# Minibinder on a methyltransferase edge strand: mutation notes

A phenylalanine side chain, set in a target strand whose backbone is free to pair, gives this site its character. The target is a class I SAM-dependent methyltransferase from Gammaproteobacteria, and the binder is a 65-residue minibinder. All structures and effects described here are computed from a structural model; they are plausible, but nobody has measured them.

Target sequence: MNPYERHYRQLMANGAAAWAGEGYPRAKKQQEKIFRWLYTHQYLPHPGTPVLEMGCGNGAMAAQSLAELGYSVWGVDWSETAIRWAEDRFQQAGLTARFIVGDVCNIHQCRDAMFELIIDGSCLHCLIDDARELFFAEVRRLLRPGGRFVIGSMCGTPRQSEDVEAYDPLRHHLLKEGRPWRTLMPLTDLTDEVQKAHFNLEAFRVDKNKWWDHATIVCSVKQ
Starting binder sequence: MKKKTVIIYIFLPNGRLLIITITIDDDGDKEYKIKRYNLDGSSASSSSSSDDDDENDFIKLVILL

Predicted complex (target, then binder):
């Protein structure tokens, strides 16, 4: 059983609203701020177009916001429990989406150039080393010409002493029990990585919290 | 709300203009908007890797300001 599946099973057993557990209200406010920013700066495609959330979890975050805005929503997550939870959530809310249990680095259920918008649902910073390149390649495959990719990722360096002690600054890994579990890199390294992955940066914003920074990056495939 | 805005004009060697708008809110949070123009009015995108490296380097410098 993968650790994401175990965590989702525990959250559901405890009646939590989403992955963040007790942090859900803060995460939802941050997402509302980000979606307002995307909307007011005209980075969202026309309503009704196909859109995808990579790492959608139980559908409570971007997938729900996009469905409420009238998009044709797909969501992908590794956790079967999260996807069943997402399907139940959408049914109860009267919302429609396609939810897929799958690997964000290889979504064989989706054809090339399906989406006008792909949202990284805090998935990129969970990918380590070569998996990140595979993820970027999959996003490029799935985007329509002129489509946008919106990254939501931790960035910067750790601020809390316990995170500093668990941080490999050369590889940009946060360690958990001696193993890499997050990629946390300065914004300059992150924007460089995105551009080297054959995307053009259109805009980005940085929001601070007590642990690190959070980057929202709007980009499109280099032609 | 008191936002500060800085606009940086970068004339790249390949005849492109890079305009980076930085907005800083009261909390110190930064927003960056990047616009690209060809100075001859064409939409031709050079796919030369050296042109991309120049742009990347300037974006890094802007972030560090």
């Amino acid at each position: 059983m993968n650790p994401y599946e175990r965590h989702y099973r525990q959250l559901m057993a405890n009646g939590a609203a989403a992955w963040a557990g007790e942090g859900y209200p803060r995460a939802k406010k941050q997402q509302e701020k980000i979606f307002r920013w995307l909307y007011t700066h005209q980075y969202l495609p026309h309503p009704g177009t196909p859109v995808l959330e990579m790492g959608c979890g139980n559908g409570a975050m971007a997938a729900q916001s996009l469905a409420e805005l009238g998009y044709s929503v797909w969501g992908v997550d590794w956790s079967e429990t999260a996807i069943r939870w997402a399907e139940d959530r959408f049914q109860q809310a009267g919302l429609t989406a396609r939810f897929i249990v799958g690997d964000v680095c290889n979504i064989h259920q989706c054809r090339d150039a399906m989406f006008e918008l792909i949202i990284d649902g805090s998935c990129l910073h969970c990918l380590i080393d070569d998996a990140r390149e595979l993820f970027f390649a999959e996003v490029r495959r799935l985007l329509r010409p002129g489509g946008r990719f919106v990254i939501g990722s931790m960035c910067g360096t750790p601020r809390q002493s316990e995170d500093v002690e668990a941080y490999d600054p050369l590889r940009h890994h946060l360690l958990k029990e001696g193993r890499p579990w997050r990629t946390l890199m300065p914004l300059t390294d992150l924007t460089d990585e995105v551009q080297k992955a054959h995307f053009n940066l259109e805009a980005f914003r940085v929001d601070k919290n007590k642990w690190w920074d959070h980057a929202t990056i709007v980009c499109s495939v280099k032609q | 709300m008191k936002k500060k805005t800085v606009i940086i004009y970068i004339f790249l060697p390949n005849g492109r203009l890079l305009i980076i708008t930085i907005t800083i809110d009261d909390d110190g949070d930064k927003e960056y908007k990047i616009k690209r123009y060809n100075l001859d009015g064409s939409s031709a995108s050079s796919s030369s890797s050296s042109d991309d490296d120049d742009e990347n380097d300037f974006i890094k410098l802007v972030i560090l300001l």

The phenylalanine is the target's Phe204. In the starting design, the binder's third strand pairs with the target strand around it through the backbones of Lys30, Tyr32 and Ile34, and the Tyr32 side chain lies against the ring. The binder's helix covers the same region with Ile59, Lys60, Ile63 and Leu64. Charged target residues ring this greasy center: Lys33, Asp192, Lys196, Arg205, Asp207 and Lys222. Each step below is compared with the parent sequence, meaning the best design so far.

**Step 1.** The mutations are K33L, in the pairing strand, and N56R, on the helix. The binder's Lys33 only grazes Tyr43, Glu202 and Ala203 of the target, while Asn56 rests on Gln195. What K33L and N56R do together, basically, is boost predicted binding. Leu33 now packs on His41, and Arg56 reaches Asp192, Gln195 and Lys196, forming a salt bridge with Asp192. That new charge pairing probably helps, although Lys196 is a like charge nearby. Both mutations enter the parent sequence.

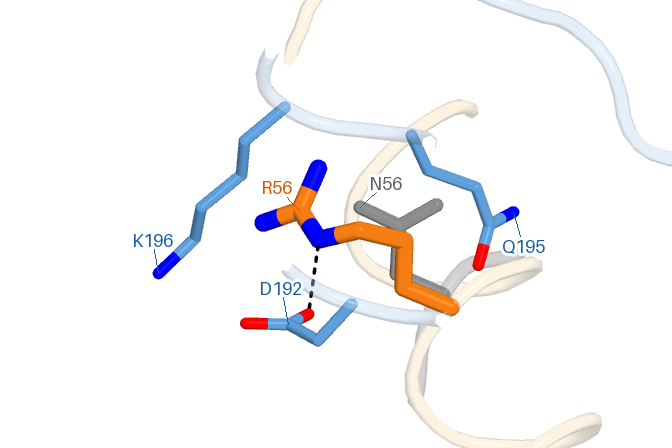
N56R with the target's Asp192, Gln195 and Lys196; the old side chain is gray, the new one orange and the target residues blue. Dashes in these pictures mark polar contacts in a single prediction; a bond that most other predictions lack is treated as absent in the text.

**Step 2.** The mutations are D29N, at the start of the pairing strand, and L39P, in a loop that makes no steady contact with the target. Asp29 has a salt bridge with the target's Lys33, but it also sits against Asp207, a like charge, and its side chain hydrogen-bonds to the backbone of Lys208. Owing to D29N and L39P, the modelled complex strengthens. Asn29 gives up the salt bridge but keeps the packing on Asp207 and the hydrogen bond to Lys208. Relief from charge repulsion is a likely reason, though the share due to Pro39, still clear of the target, is unknown. Both mutations join the parent sequence.

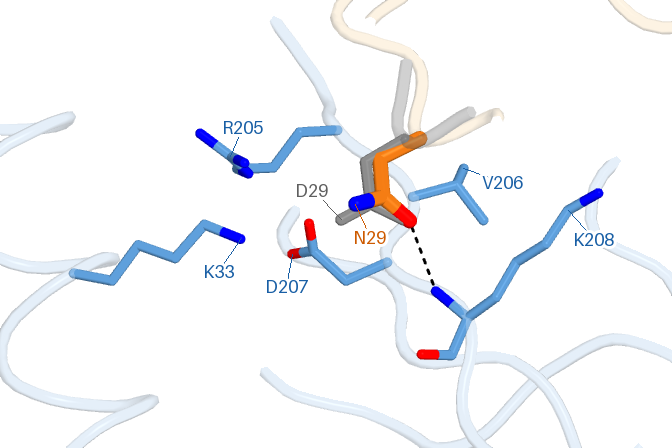
D29N with the target's Lys33, Arg205, Val206, Asp207 and Lys208.

**Step 3.** The mutations are N29D, which restores the original residue, and L33D. Asn29 touches Asp207 and Lys208 as just described, and Leu33 packs on His41. It is the N29D and L33D variant whose binding is assessed here, and that binding is predicted to be weaker than the parent's. Asp29 regains its salt bridge with the target's Lys33 and again faces Asp207, while Asp33 swaps the His41 packing for a hydrogen bond to Tyr43. Two added negative charges, one of them beside Asp207, may be the problem. The parent sequence stays.

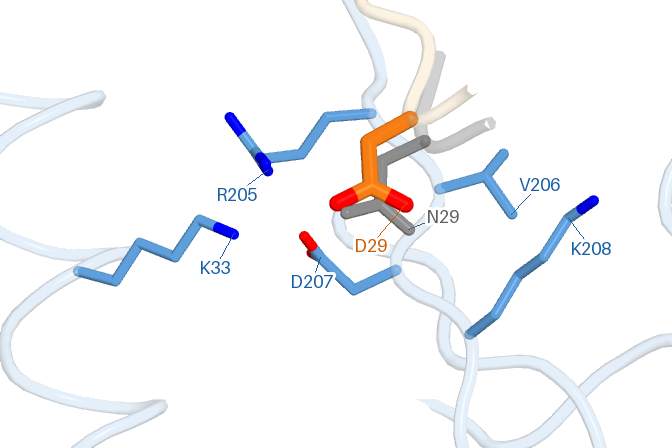
N29D with the target's Lys33, Arg205, Val206, Asp207 and Lys208.

**Step 4.** The mutations are I34L, in the pairing strand, and E55F, on the helix. Ile34 packs on Leu201 and Phe204 and pairs with Glu202 through its backbone; Glu55 just brushes Gln195. Looking at I34L and E55F, the predicted binding verdict is unfavorable. Leu34 keeps all those contacts and adds packing on Glu202, and Phe55 still only brushes Gln195. The binder's Glu31 loses a hydrogen bond to His41, but the contacts as a whole do not explain the drop. The parent sequence stays.

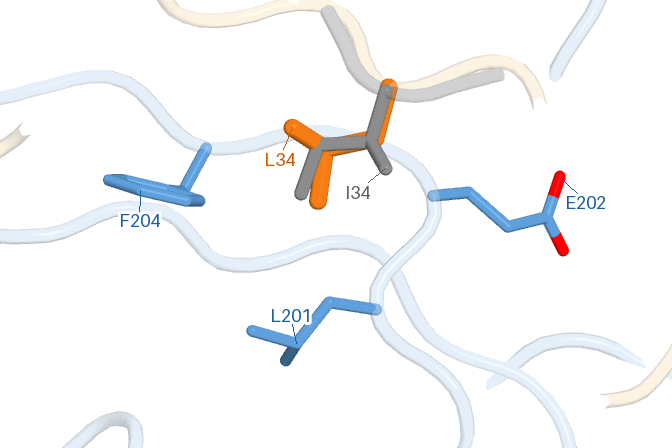
I34L with the target's Leu201, Glu202 and Phe204.

**Step 5.** The mutations are Y32F and L33F, neighbors in the pairing strand. Tyr32 packs on Phe204 and pairs with its backbone; Leu33 packs on His41. What Y32F and L33F do, basically, is leave predicted binding about as it was. Phe32 repeats both of the tyrosine's contacts, so the lost hydroxyl seems to matter little. Phe33 spreads over Trp37, His41 and Ala203. Glu31 also trades its hydrogen bond with His41 for a salt bridge with Arg205. The parent sequence stays.

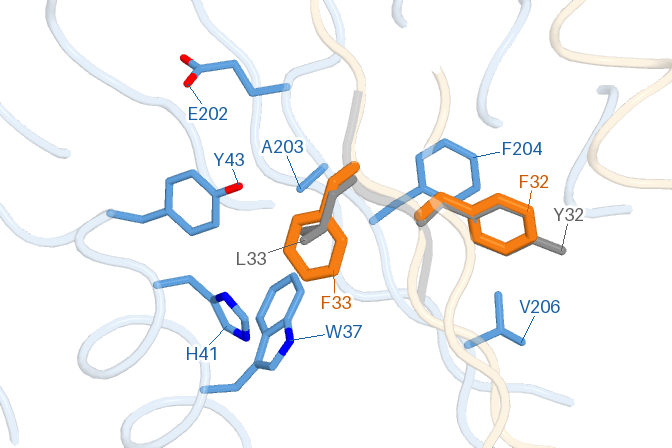
L33F and Y32F with the target's Trp37, His41, Tyr43, Glu202, Ala203, Phe204 and Val206.

**Step 6.** The mutations are D27W, in the loop before the pairing strand, and E31I, within it. Asp27 lightly touches Lys208, while Glu31 hydrogen-bonds to Trp37 and His41 and packs on Trp37. Owing to D27W and E31I, the complex is expected to weaken. Ile31 packs on Trp37 and Arg205 but cannot make the side-chain hydrogen bonds, which is a likely part of the loss. Trp27 finds no steady contact, and its own effect cannot be separated. The parent sequence stays.

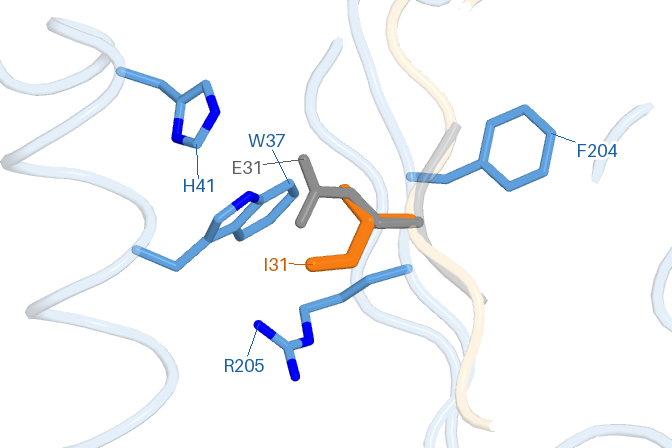
E31I with the target's Trp37, His41, Phe204 and Arg205.

**Step 7.** The mutations are L33F, seen earlier with Y32F, and S47P, in the loop before the helix. Leu33 packs on His41, and Ser47 hydrogen-bonds to Asn200. It is the L33F and S47P variant whose binding is assessed here, and that binding is predicted to be on par with the parent's. Phe33 again covers Trp37, His41 and Ala203, and Pro47 packs on Asn200 in place of the hydrogen bond. Contact of either kind seems to serve at Asn200. Glu31 again shifts from His41 to Arg205. The parent sequence stays.

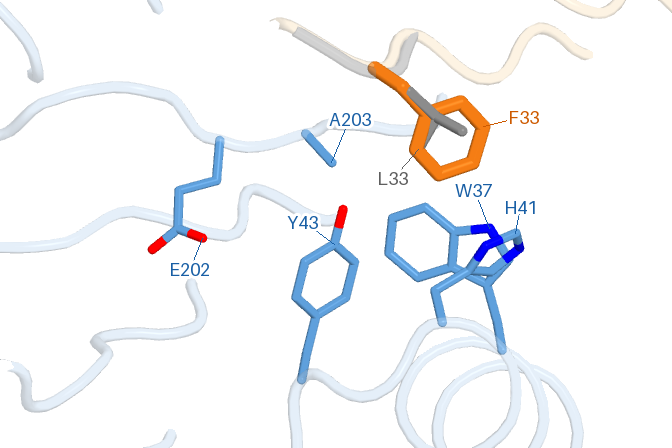
L33F with the target's Trp37, His41, Tyr43, Glu202 and Ala203.

**Step 8.** The mutations are Y32F and D52E, the latter near the start of the helix. Tyr32 sits on Phe204, and Asp52 forms a salt bridge with Lys222. Looking at Y32F and D52E, the predicted binding verdict is neutral. Phe32 holds the same place on Phe204, and Glu52 keeps the salt bridge, since the longer side chain carries the same charge. The backbone of Ser47 also gains a hydrogen bond to Asn200. The parent sequence stays.

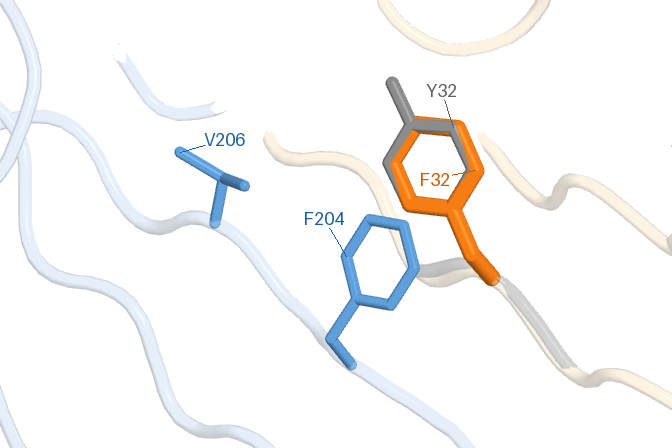
Y32F with the target's Phe204 and Val206.

**Step 9.** The mutations are N29D and I59L, the latter on the helix. Asn29 touches Asp207 and Lys208; Ile59 packs on Leu201 and Phe204. What N29D and I59L do, basically, is reduce predicted binding. Asp29 keeps the asparagine's contacts and regains the salt bridge with the target's Lys33, yet it brings a like charge back to Asp207. Leu59 holds Phe204 but loses Leu201. Either change may contribute. The parent sequence stays.

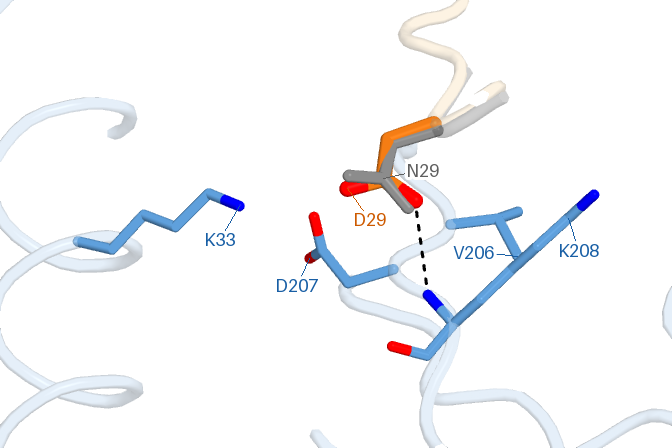
N29D with the target's Lys33, Val206, Asp207 and Lys208.

**Step 10.** The mutations are N29K and E31F, both in the pairing strand. Asn29 touches Asp207 and Lys208, and Glu31 hydrogen-bonds to Trp37 and His41. Owing to N29K and E31F, the complex is predicted to weaken greatly. The model no longer places the binder with any confidence, so no new contacts can be read. One possible factor is that Phe31, like Ile31 before it, cannot replace the glutamate's hydrogen bonds. The parent sequence stays.

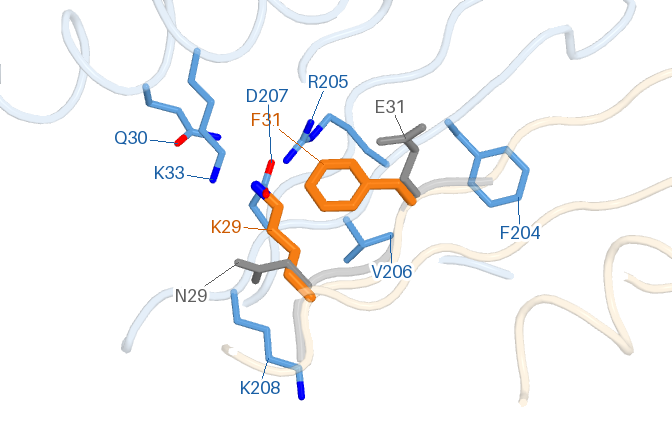
E31F and N29K, with the variant laid onto the earlier design's pose, near the target's Gln30, Lys33, Phe204, Arg205, Val206, Asp207 and Lys208.

**Step 11.** The mutations are L33A and R56I. Leu33 packs on His41; Arg56 packs on Asp192, Gln195 and Lys196 and has its salt bridge with Asp192. It is the L33A and R56I variant whose binding is assessed here, and that binding is predicted to be weaker than the parent's. Ala33 is too small to do more than skim Glu202 and Ala203. Ile56 touches the same three residues as the arginine, but without the charge pairing. Both losses are plausible causes. The parent sequence stays.

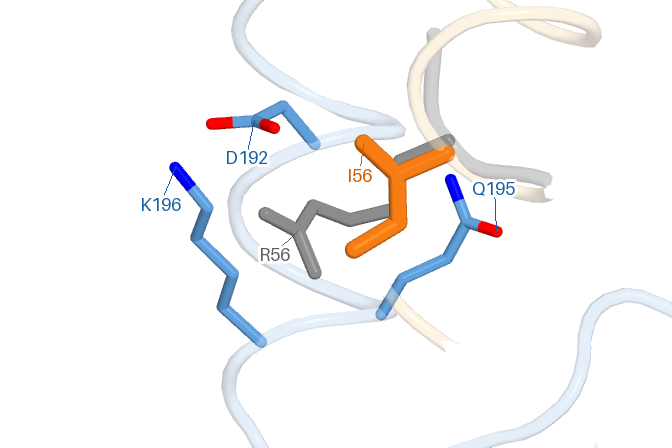
R56I with the target's Asp192, Gln195 and Lys196.

**Step 12.** The mutations are S45I, in the loop before the helix, and I63L, on the helix. Ser45 barely meets Asn200, while Ile63 packs on Leu187, Thr188, Thr191 and Phe204. Looking at S45I and I63L, the predicted binding verdict is strongly unfavorable. Leu63 touches the same four residues, and Ile45 does no more than the serine did. Ile59 loses its packing on Phe204, but that alone hardly accounts for so large a drop. The parent sequence stays.

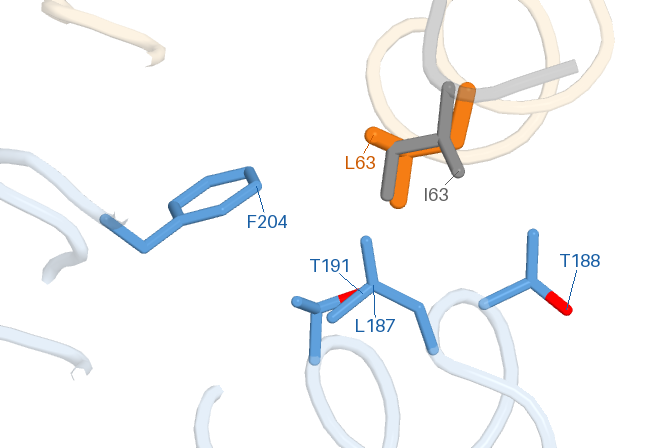
I63L with the target's Leu187, Thr188, Thr191 and Phe204.

**Step 13.** The mutations are Y32F and S47P, each seen before with other partners. Tyr32 sits on Phe204, and Ser47 hydrogen-bonds to Asn200. What Y32F and S47P do, basically, is leave predicted binding much as it was. Phe32 keeps the tyrosine's contacts, and Pro47 now packs on Asn200, Val221 and Lys222, which may make up for the lost hydrogen bond. The parent sequence stays.

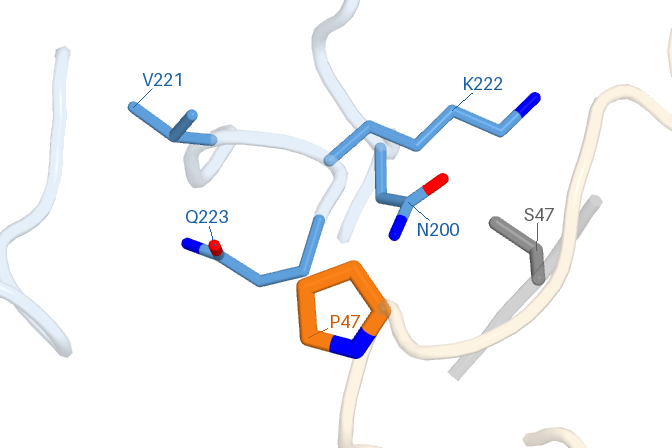
S47P, with the old binder laid onto the new pose, near the target's Asn200, Val221, Lys222 and Gln223.

**Step 14.** The mutations are K30R and Y32E, both in the pairing strand. Lys30 meets the target only through backbone pairing with Val206, while Tyr32 adds ring packing on Phe204 to its own backbone pairing. Owing to K30R and Y32E, the complex is predicted to weaken greatly. Both backbone pairings survive, and Glu32 still lies against Phe204, but a charged side chain is a poor match for that aromatic ring. Asn29, Glu31 and Ile34 each lose a contact as well. The parent sequence stays.

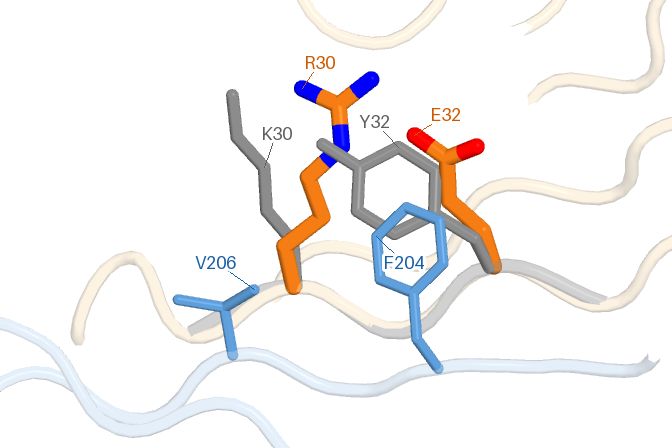
Y32E and K30R with the target's Phe204 and Val206.

**Step 15.** The mutations are P39L, which restores the original loop residue, and I59L. Pro39 has no steady contact with the target; Ile59 packs on Leu201 and Phe204. It is the P39L and I59L variant whose binding is assessed here, and that binding is predicted to be weaker than the parent's. Leu59 again keeps Phe204 and loses Leu201, a likely cost. Leu39 stays clear of the target, so its contacts say nothing about its share. The parent sequence stays.

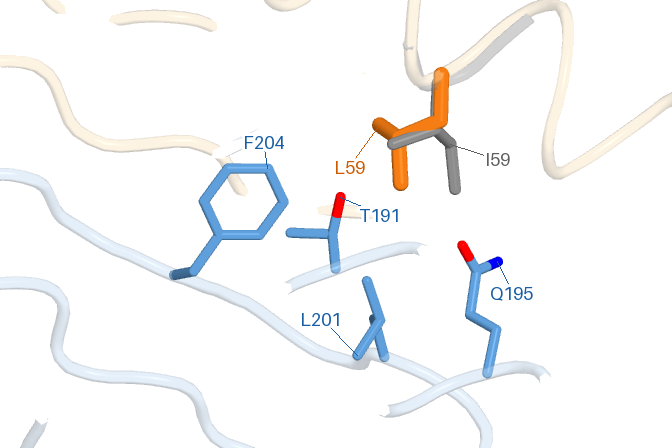
I59L with the target's Thr191, Gln195, Leu201 and Phe204.

**Step 16.** The mutations are Y32F and L33D. Tyr32 sits on Phe204 and Leu33 on His41. Looking at Y32F and L33D, the predicted binding verdict is unfavorable. Phe32 keeps its usual contacts, and Asp33 exchanges the His41 packing for a hydrogen bond to Tyr43. Since Y32F is neutral in its other pairings, suspicion falls on the small, charged Asp33. The parent sequence stays.

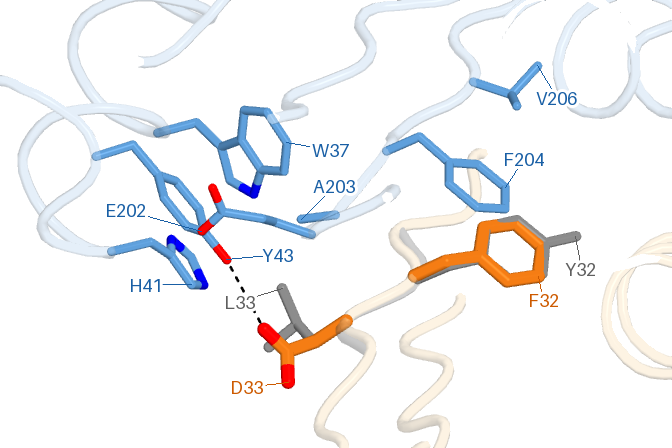
Y32F and L33D with the target's Trp37, His41, Tyr43, Glu202, Ala203, Phe204 and Val206.

**Step 17.** The mutations are L33Q and R56Q. Leu33 packs on His41, and Arg56 has its salt bridge with Asp192 and its packing on Gln195 and Lys196. What L33Q and R56Q do, basically, is reduce predicted binding. Gln33 still packs on His41, but Gln56 keeps only Gln195. Losing the charge pairing with Asp192 is a likely factor, and a polar residue at 33 may add to it. The parent sequence stays.

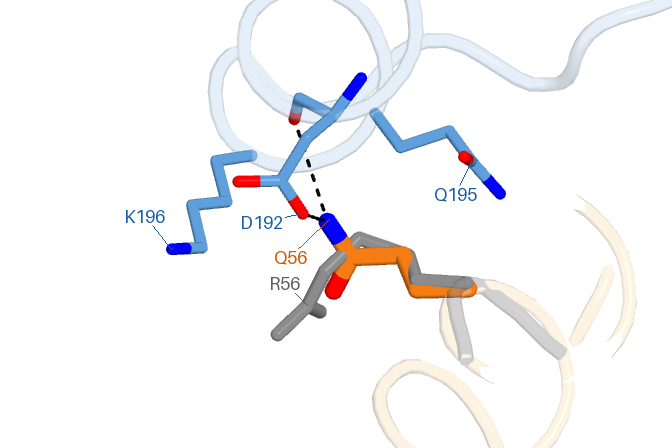
R56Q with the target's Asp192, Gln195 and Lys196.

The best design overall is therefore the one from step 2, carrying K33L, N56R, D29N and L39P. It is predicted to bind far better than the starting design.

Final binder sequence: MKKKTVIIYIFLPNGRLLIITITIDDDGNKEYLIKRYNPDGSSASSSSSSDDDDERDFIKLVILL

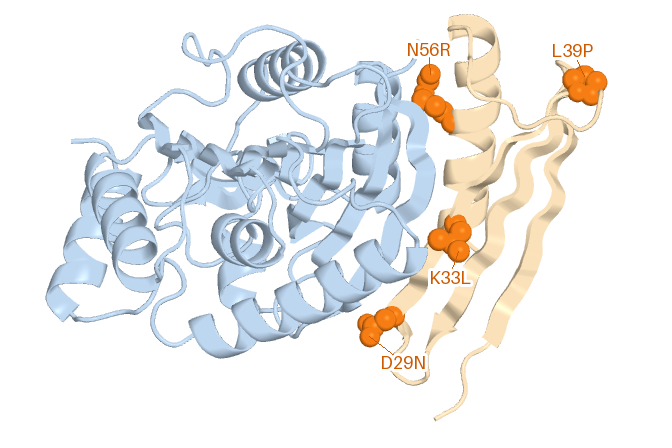
The whole final complex, with the target in pale blue, the binder in pale orange and the side chains that differ from the start as orange spheres.

## What this target wants from a binder

The predictions favor a strand that pairs with the target's backbone from Glu202 to Val206, backed by a helix over Phe204. Position 32 needs an aromatic side chain: tyrosine and phenylalanine appear interchangeable, while the variant with glutamate there fares far worse. Position 33 suits a large hydrophobic residue, leucine or phenylalanine; the variants with aspartate, alanine or glutamine are all weaker, though most had a second mutation that could share the blame.

At the strand's edge, position 29 does best as a neutral asparagine beside Asp207, and position 31 as a glutamate near Trp37, His41 and Arg205. Whether that glutamate bonds to His41 or Arg205 seems not to decide the outcome, since the switch appears in neutral and weaker variants alike. On the helix, arginine at 56 and an acidic residue at 52 answer Asp192 and Lys222. Isoleucine is the safer choice at 34, 59 and 63, because every variant with leucine at one of these positions is weaker, although never tested alone. Position 47 tolerates serine or proline.

What to avoid is extra negative charge near Asp207, a charged residue against Phe204, and a hydrophobic residue in place of Glu31. Because mutations were always made in pairs, these preferences are best read as strong hints, not settled rules.